How does a small protein hold on to a surface where strand backbone, greasy side chains and charged groups lie side by side? It must replace the hydrogen bonds that water supplies and cover the nonpolar patches without stranding a charge. That is the problem posed by this site on 4-hydroxybenzoyl-CoA thioesterase from Sutterellaceae. All structures and binding outcomes here are computed by a model; none is measured.

Target sequence: MPTPISQEFIWSARVYFEDTDAGGVVYHASYLKFFERARTEFLRSLGWSQNALLEMKTCAFVVSDLSIQFKRPAKLDDELEIRSTLKSLRRASFVFDQRAYKGETLMTAAEVRVVCIDPLKGVPTAIPSPIFETIEKLLLVNPNATE

Starting minibinder, 74 residues: GLREVVVVIIVVAPGGQTVEVEITVSLPADNPTLHVRVRPKPSDDPNIFRLRVEVETDDGRVLADVDVEVRLRQ

Here is the predicted structure of the unmutated complex.
């Protein structure tokens, strides 16, 4: 196996009836749910299980900014590949680039900023160190993330 | 055509609980890029998140601007 290079995290979803309107076309909301599941699984693949989340008792992760363009509708029984990359990291936030593909056809593209929030004060708070260090390490070995 | 889009915001609360917030907007016929901004607000109750959610097009049309409370399960 060659030396690892910065790569997309890939998570696949099958389009089910619940994801589509009466005509079998994927709801726009379903893409957002697929993207969120992919982000969750990306973080899980980096070691963020339920136990790691318990250490985040004072913080919530919330999408603070999302830009999204729906390019082509997927349909019932399509298999979509959600390709996610980490673009940047700040003290209280990090950014994903996410794209949904059917085969090689780009269906929907999004950029998502996730912010760690103190839920009582409603203000950004530092990303817990274990998560921050994991993302930081990934970005340091990811040449597509360097400016 | 005009289509409804449900904007779903996922909150991962302390302790790992996830909650979905859904906001329905009408996607303009010109199919613009949508920009969603979510800003937290203070809350007196650790079981309630308060959020302001704005949905706009890239050219500045405001599709939603709402306050939302998210109640966490025990």
């Amino acid at each position: 196996m060659p030396t690892p290079i910065s790569q997309e995290f890939i998570w696949s979803a099958r389009v089910y009836f619940e994801d589509t309107d009466a005509g079998g076309v994927v709801y726009h909301a379903s893409y957002l749910k697929f993207f969120e599941r992919a982000r969750t699984e990306f973080l899980r693949s980096l070691g963020w299980s339920q136990n790691a989340l318990l250490e985040m008792k004072t913080c919530a992760f919330v999408v603070s900014d999302l830009s999204i363009q729906f390019k082509r509708p997927a349909k019932l029984d399509d298999e979509l590949e959600i390709r996610s990359t980490l673009k940047s990291l700040r003290r209280a936030s990090f950014v994903f680039d996410q794209r949904a593909y059917k085969g090689e056809t780009l269906m929907t593209a999004a950029e998502v900023r996730v912010v760690c929030i103190d839920p009582l004060k409603g203000v950004p708070t530092a990303i817990p160190s274990p998560i921050f260090e994991t993302i930081e390490k990934l970005l340091l070995v990811n040449p597509n993330a360097t400016e | 055509g005009l289509r409804e889009v449900v904007v779903v915001i996922i909150v991962v609360a302390p302790g790992g609980q996830t909650v979905e917030v859904e906001i329905t907007v009408s996607l303009p016929a010109d199919n613009p890029t949508l920009h969603v901004r979510v800003r937290p607000k203070p809350s007196d109750d650790p079981n309630i998140f308060r959020l302001r959610v704005e949905v706009e097009t890239d050219d500045g049309r405001v599709l939603a601007d709402v306050d939302v409370e998210v109640r966490l399960r025990q």

At the start, binder Leu34, Val36 and Val38, on strand 3, pair through their backbones with target Ile68, Leu66 and Ser64. Binder strand 1 runs past the target's helices and bonds to its Phe61. Each round mutates the template, the best binder so far, and is judged against it.

## Round 1

If p.Val12Met/p.Gly16Met/p.Val36Met/p.Pro40Glu were adopted, would it be worth keeping for binding?

Prediction: No, binding declines sharply, and no reliable pose emerges. In the template, binder Val12 bonds to target Phe61, Val36 pairs with target Leu66, and Pro40 rests against target Ile117 and Gly122. Longer chains may crowd the strand pairing, and glutamate puts charge on a nonpolar patch, but no single cause is isolated.

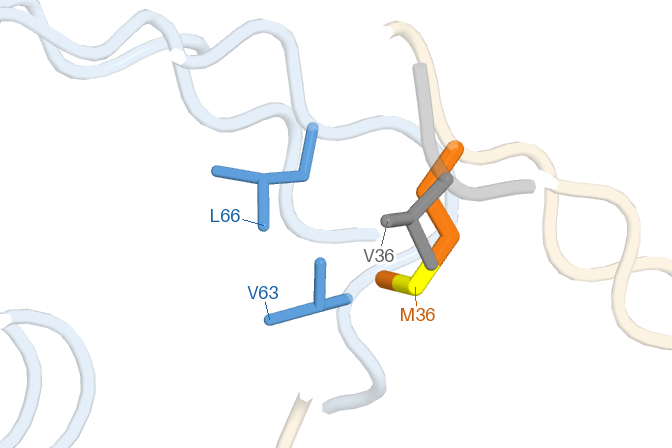
p.Val36Met near target Val63 and Leu66, with the old side chain gray, the new one orange and target residues blue. Throughout, dashed lines are the polar contacts of just the one model drawn; the text counts only contacts that most of the models share.

## Round 2

Is p.Asn31Gln/p.Val36Leu/p.Lys41Glu/p.Ser43Ala tolerated without loss of affinity?

Prediction: No, much affinity is lost. Binder Leu36 keeps valine's contacts with target Leu66. Position 31 gives up its hydrogen bond to the backbone of target Phe70, though binder Pro32 gains one, and positions 41 and 43 lose only faint contacts. These small changes do not explain so large a fall.

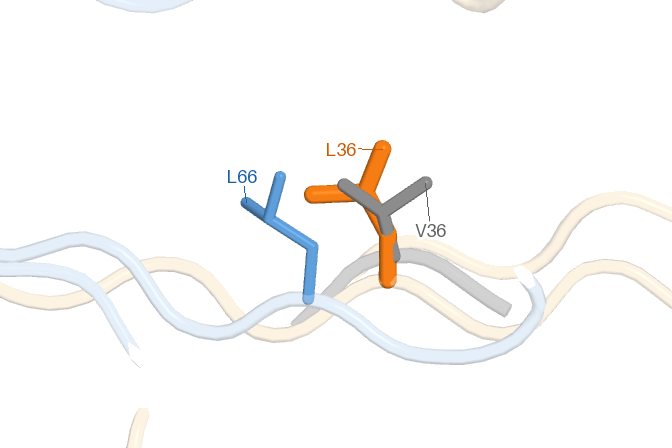
p.Val36Leu beside target Leu66.

## Round 3

How does p.Val36Asn/p.Val38Tyr change affinity for the target?

Prediction: It probably lowers it greatly, and the binder cannot be placed with confidence. Both valines belong to the pairing with the target's Ser64 to Leu66 stretch. Valine branches at its beta carbon and favors strands, so replacing two at once, one with a bulky ring, may unsettle that pairing.

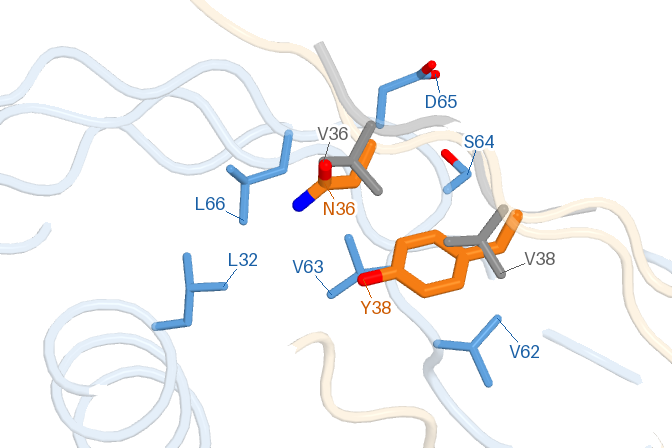
p.Val36Asn/p.Val38Tyr with target Leu32 and Val62 through Leu66.

## Round 4

Up, down or flat: how does p.Ile9Val/p.Ser43Gly affect binding?

Prediction: Flat. Binder Ile9 only grazes target Val62, as Ser43 does target Leu120. The smaller replacements lose these contacts, which apparently contribute little. The starting design remains the template.

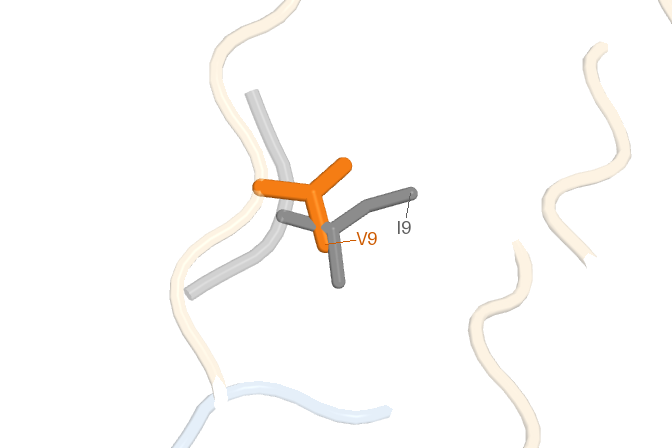
p.Ile9Val, with the old binder laid onto the new pose and no target residue close enough to draw.

## Round 5

Would p.Val5Leu/p.Ala13Val/p.Gly16Phe/p.Val36Trp be worth keeping for binding?

Prediction: No, binding declines steeply, with no trustworthy pose. Binder Val5 normally sits against target His28 and Phe70, Ala13 brushes target Ala60, and Val36 meets target Leu66. All four mutations add bulk, so crowding is plausible, although tryptophan cannot be blamed alone.

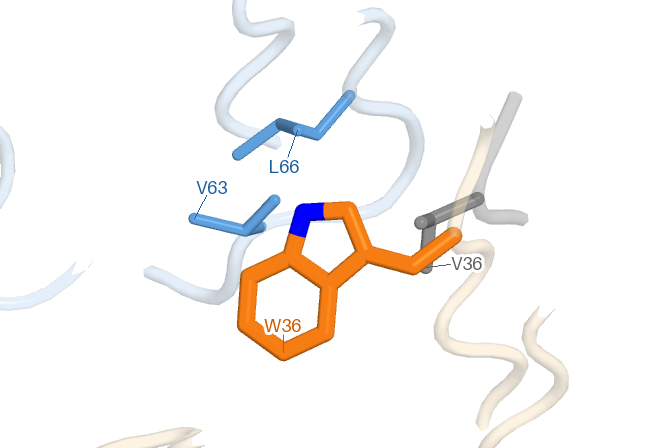
p.Val36Trp near target Val63 and Leu66.

## Round 6

Is p.Ile10Phe/p.Thr18Arg tolerated without loss of affinity?

Prediction: Yes, and affinity even improves. Binder position 10 trades contact with target Glu36 for a light touch on Val62 and Val63, while Arg18 finds no steady partner. The gains lie in the binder's loop: Pro14 settles against target Lys121 and Gly122, and Gly15 bonds to the backbone of target Pro119. The benefit may therefore be indirect. Both mutations enter the template.

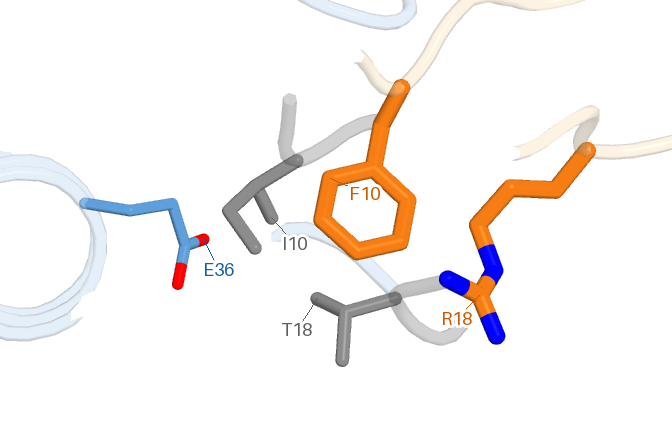
p.Ile10Phe/p.Thr18Arg with target Glu36.

## Round 7

What does p.Val6Leu/p.Phe10Tyr/p.Ala13Gly/p.Pro32Ala do to affinity?

Prediction: It probably lowers it. Binder Tyr10 reaches target Lys33 and Glu36, and Ala32 gains a backbone bond with target Phe70; positions 6 and 13 remain marginal. But the pose shifts, and binder Val5, Val12 and Pro14 lose their packing with target Phe70, Val62 and Lys121, respectively. The new contacts apparently do not repay those losses.

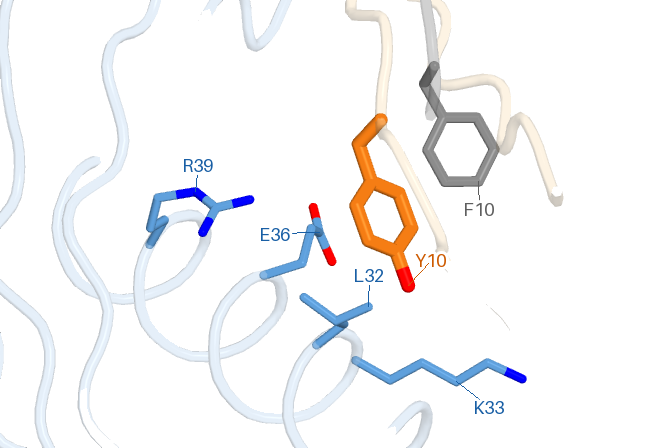
p.Phe10Tyr with target Leu32, Lys33, Glu36 and Arg39.

## Round 8

Does p.Val12Ile/p.Pro32Asn/p.Lys41Arg/p.Leu51Phe send binding up, down or leave it flat?

Prediction: Up. Binder Ile12, one carbon larger than valine, keeps target Val62 and Pro119 and trades Ala60 for Ile117. Asn32 offers hydrogen-bond donors that proline lacks, and bonds to target Phe70 through both backbone and side chain. Binder Leu34 also reaches Phe70, and His35 bonds to target Ser67. Arg41 and Phe51 have no steady contact, so positions 12 and 32 are the likelier contributors. All four are carried forward.

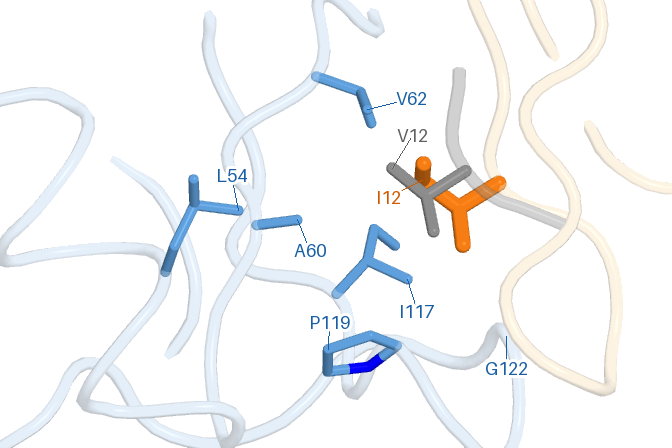
p.Val12Ile among target Leu54, Ala60, Val62, Ile117, Pro119 and Gly122.

## Round 9

If p.Ala13Ser/p.Pro14Val/p.Leu27Ser/p.Asn32Ile were adopted, would binding benefit?

Prediction: No, binding declines. Binder Ser27 loses leucine's nonpolar contact with target Phe70, and Ile32 keeps only the backbone bond to that residue. The pose shifts, Ser13 makes only light contacts, and position 14 moves from target Lys121 to Pro119. Uncovering the Phe70 ring may be part of the cost.

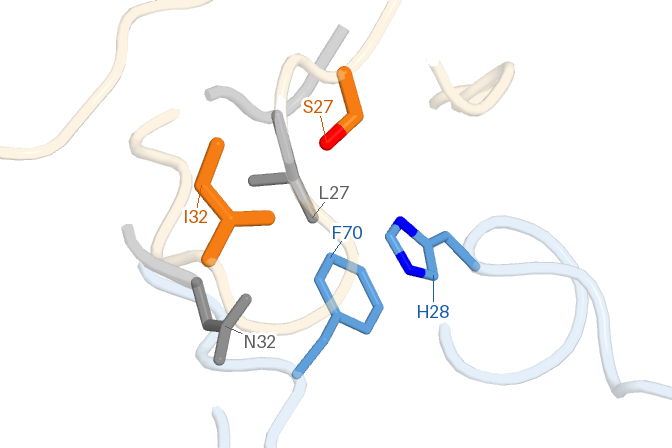
p.Leu27Ser/p.Asn32Ile with target His28 and Phe70.

## Round 10

Can the binder take p.Leu2Arg/p.Ile12Leu/p.Leu27Pro/p.Asn32Pro without losing affinity?

Prediction: No, affinity is lost. Binder Leu12 has isoleucine's atoms but branches farther out, and it merely skims target Leu54, Ala60 and Val62. The prolines give up the hydrogen bonds and close packing at target Phe70, and Arg2 loses contact with target Asp21. Several parts of the interface thus appear to loosen together.

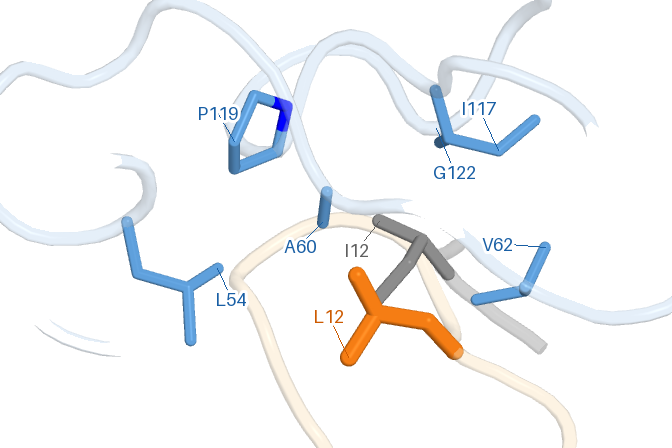
p.Ile12Leu among target Leu54, Ala60, Val62, Ile117, Pro119 and Gly122.

## Round 11

How does p.Val21Ile/p.Asn31Gln/p.Arg37Lys/p.Phe49Met change affinity?

Prediction: It probably raises it. Binder Phe49 has no steady contact in the template, whereas Met49 nestles against target Ala60, Ile117 and Pro119; a flexible chain may fit this patch better than a rigid ring. The pose shifts, and binder Phe10 now lies against target Leu32, Lys33 and Glu36, although Ile12 leaves target Ile117. Ile21 and Gln31 have no steady partners, and Lys37 stays peripheral. The credit belongs to the set, which becomes the template.

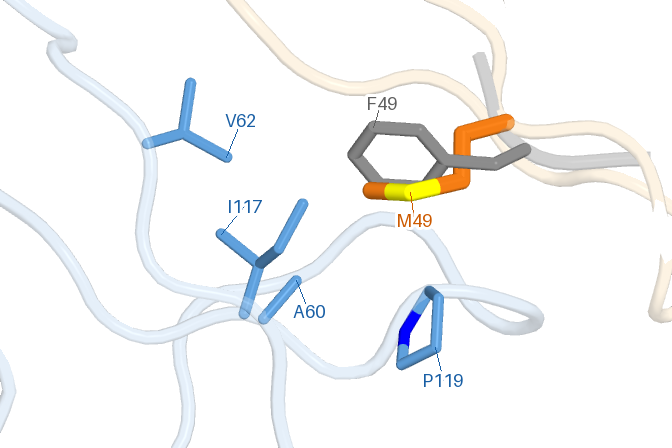
p.Phe49Met with target Ala60, Val62, Ile117 and Pro119, the old binder laid onto the new pose.

## Round 12

Up, down or flat: what does p.Glu20Asp/p.Pro46Val do to binding?

Prediction: Flat. Binder Val46, small and nonpolar like proline, still covers target Leu120, and position 20 stays out of contact. Binder Phe10 slips from target Leu32 and Lys33, perhaps offset by gains such as binder Leu27 meeting target Phe70. The template stands.

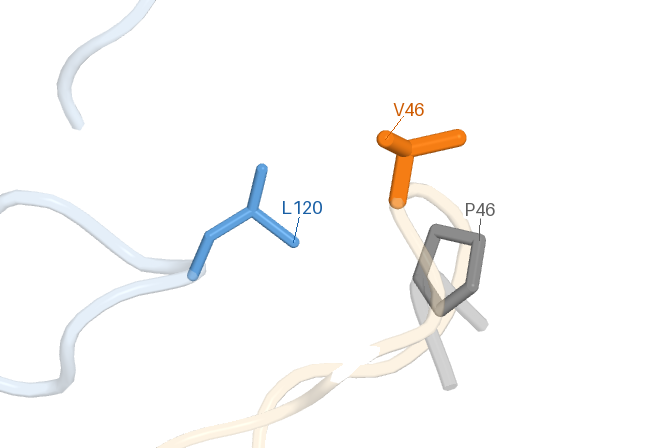
p.Pro46Val beside target Leu120.

## Round 13

Would p.Arg3Tyr/p.Ile12Leu/p.Pro14Glu/p.Ser43Val be worth keeping for binding?

Prediction: No, binding declines. In a shifted pose, binder Tyr3 bonds to target His28, and Leu12 makes extensive contact from target Leu53 to Phe61. However, Glu14 only brushes target Lys57, where proline also covers Cys59, Ala60 and Pro119, and position 43 loses its backbone bond to target Leu120. A richly connected residue need not mean a better interface.

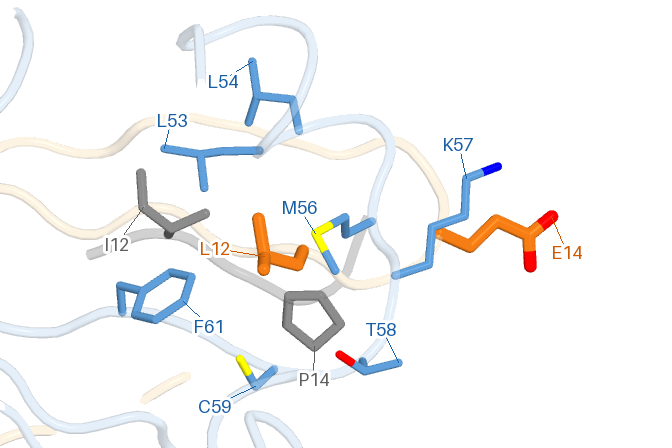
p.Ile12Leu/p.Pro14Glu with target Leu53, Leu54, Met56 through Cys59 and Phe61, the old binder laid onto the new pose.

## Round 14

Is p.Val6Lys/p.Ile9Trp/p.Arg39Ala/p.Phe51Tyr tolerated without loss of affinity?

Prediction: No, the loss is large. Binder Ala39 can make neither arginine's salt bridge with target Asp65 nor its bond to the Ser64 backbone. Binder Phe51 packs against target Val62 and Ile117 in this template, but Tyr51 does not, perhaps because its hydroxyl suits that greasy patch poorly. Trp9 gains a firmer touch on target Val63, and Lys6 stays marginal. The pose also shifts, taking binder Phe10 off the target helix.

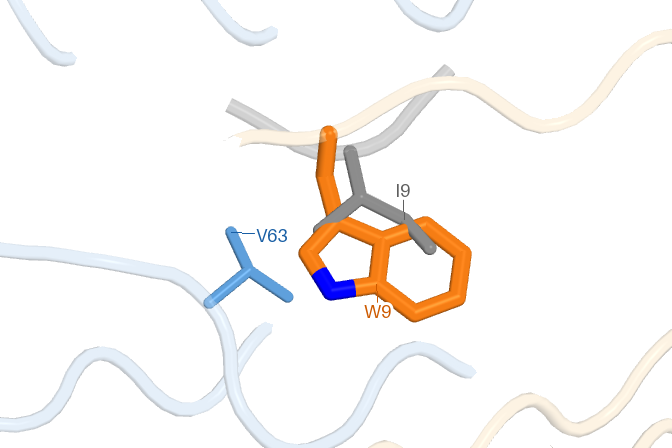
p.Ile9Trp beside target Val63.

## Round 15

What does p.Arg3Ser/p.Pro14Arg/p.Val36Asn/p.Val38Thr do to affinity?

Prediction: It probably leaves it unchanged, and the template stays. Binder Asn36 and Thr38 preserve the backbone bonds to target Leu66 and Ser64. Arg14 retains only target Lys57, but binder Gly16 gains a backbone bond to target Leu53; Ser3 remains peripheral. Asn36 also appears in round 3, which suggests that Tyr38 is the trouble there, though the templates differ. Threonine, unlike tyrosine, keeps valine's shape.

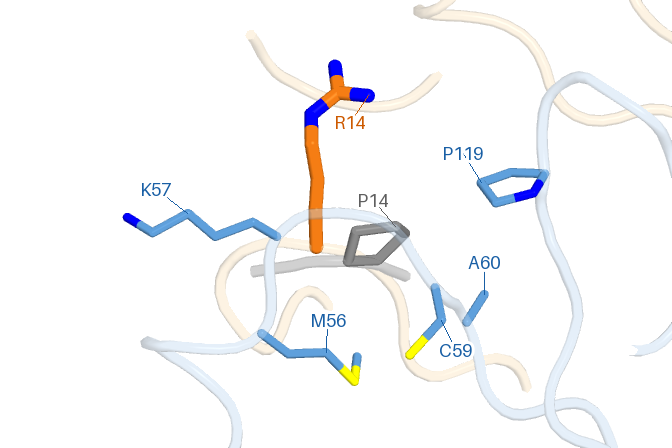
p.Pro14Arg with target Met56, Lys57, Cys59, Ala60 and Pro119.

## Round 16

Up, down or flat: how does p.Ala13Phe/p.Gly15Ala/p.His35Thr/p.Met49Ile affect binding?

Prediction: Down, by a wide margin. Binder Ile49 keeps only target Pro119, while Phe13 moves onto Ala60 and Pro119, perhaps competing for the same space. Ala15 loses glycine's backbone bond to target Met56, possibly because the loop needs glycine's freedom. The shorter Thr35 loses histidine's bond to target Ser67. These losses cannot be weighed separately.

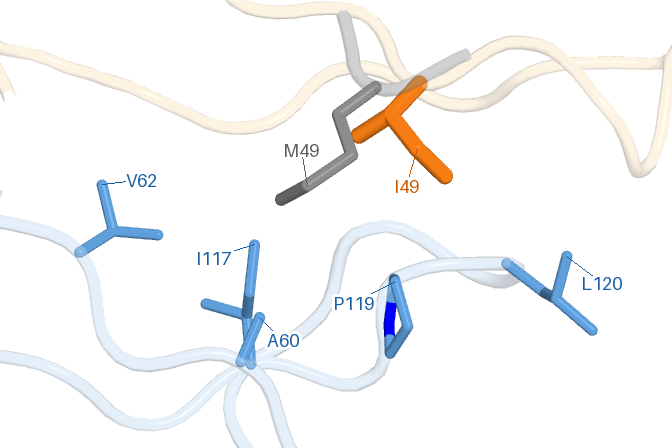
p.Met49Ile with target Ala60, Val62, Ile117, Pro119 and Leu120.

## Round 17

If p.Ile12Ala/p.Arg41Lys were adopted, would it be worth keeping?

Prediction: No, binding declines. Binder Ala12 keeps the backbone bond to target Phe61, but its methyl group no longer packs against that residue. Lys41, like arginine, only skims the target's loop, though binder Pro42 loses target Lys121. Lost nonpolar contact at position 12 is the likelier cause.

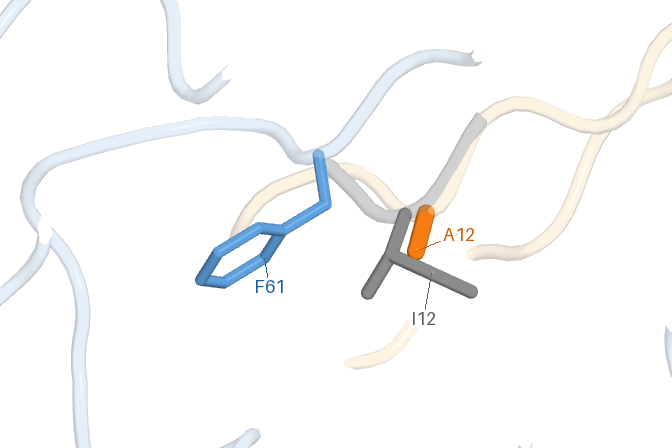
p.Ile12Ala beside target Phe61.

## Round 18

Is p.Pro14Phe/p.Pro42Glu tolerated without loss of affinity?

Prediction: No, affinity is lost. Binder Phe14 keeps target Lys57 and Pro119 but loses Cys59 and Ala60. Glu42 gives up proline's contact with target Lys121 and forms no salt bridge in exchange. Since Arg14 is tolerated in round 15 with fewer contacts still, position 14 alone may not explain the decline.

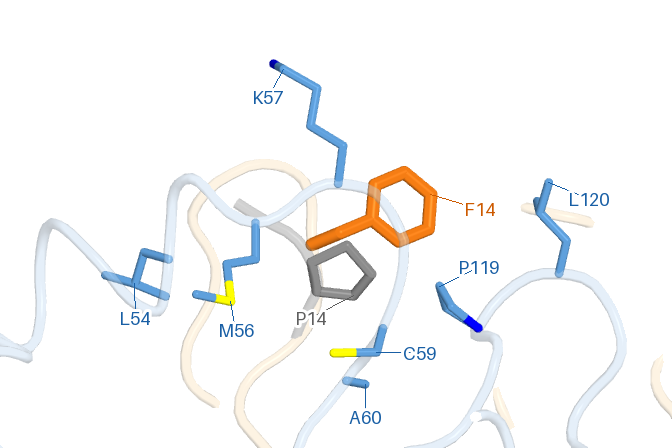
p.Pro14Phe with target Leu54, Met56, Lys57, Cys59, Ala60, Pro119 and Leu120.

## The best design

The best design is the round 11 template, carrying the mutations of rounds 6, 8 and 11. It is predicted to bind far better than the start, with a confidently modelled interface.

Final sequence: GLREVVVVIFVIAPGGQRVEIEITVSLPADQNTLHVKVRPRPSDDPNIMRFRVEVETDDGRVLADVDVEVRLRQ

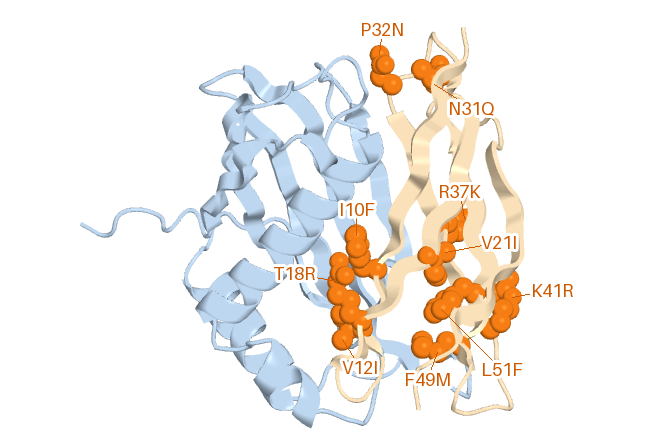
The final complex, with the target pale blue, the binder pale orange and side chains that differ from the start as orange spheres.

So what does this target want? The predictions favor continuous backbone pairing: binder positions 32, 34, 36 and 38 with target Phe70, Ile68, Leu66 and Ser64, and binder positions 10 and 12 with target Val63 and Phe61. Compact side chains suit 36 and 38, and they can be polar. Asn32 is preferred, while His35 and Arg39 supply polar partners for target Ser67 and Asp65.

They also favor nonpolar cover: Ile12 against target Phe61, and flexible Met49, aromatic Phe51 and Pro40 over the patch formed by target Ala60, Val62, Ile117 and Pro119. Binder Phe10 lies along the target helix, where Arg18 now forms a salt bridge with target Glu36. Binder Pro14, Gly15 and Pro42 fit the target's loops, although position 14 has some latitude.

The predictions argue against extra bulk at binder positions 36 and 38, alanine or leucine at 12, and removing Arg39 or the cover on the nonpolar patch. Because every round changes several residues, each of these preferences remains an inference.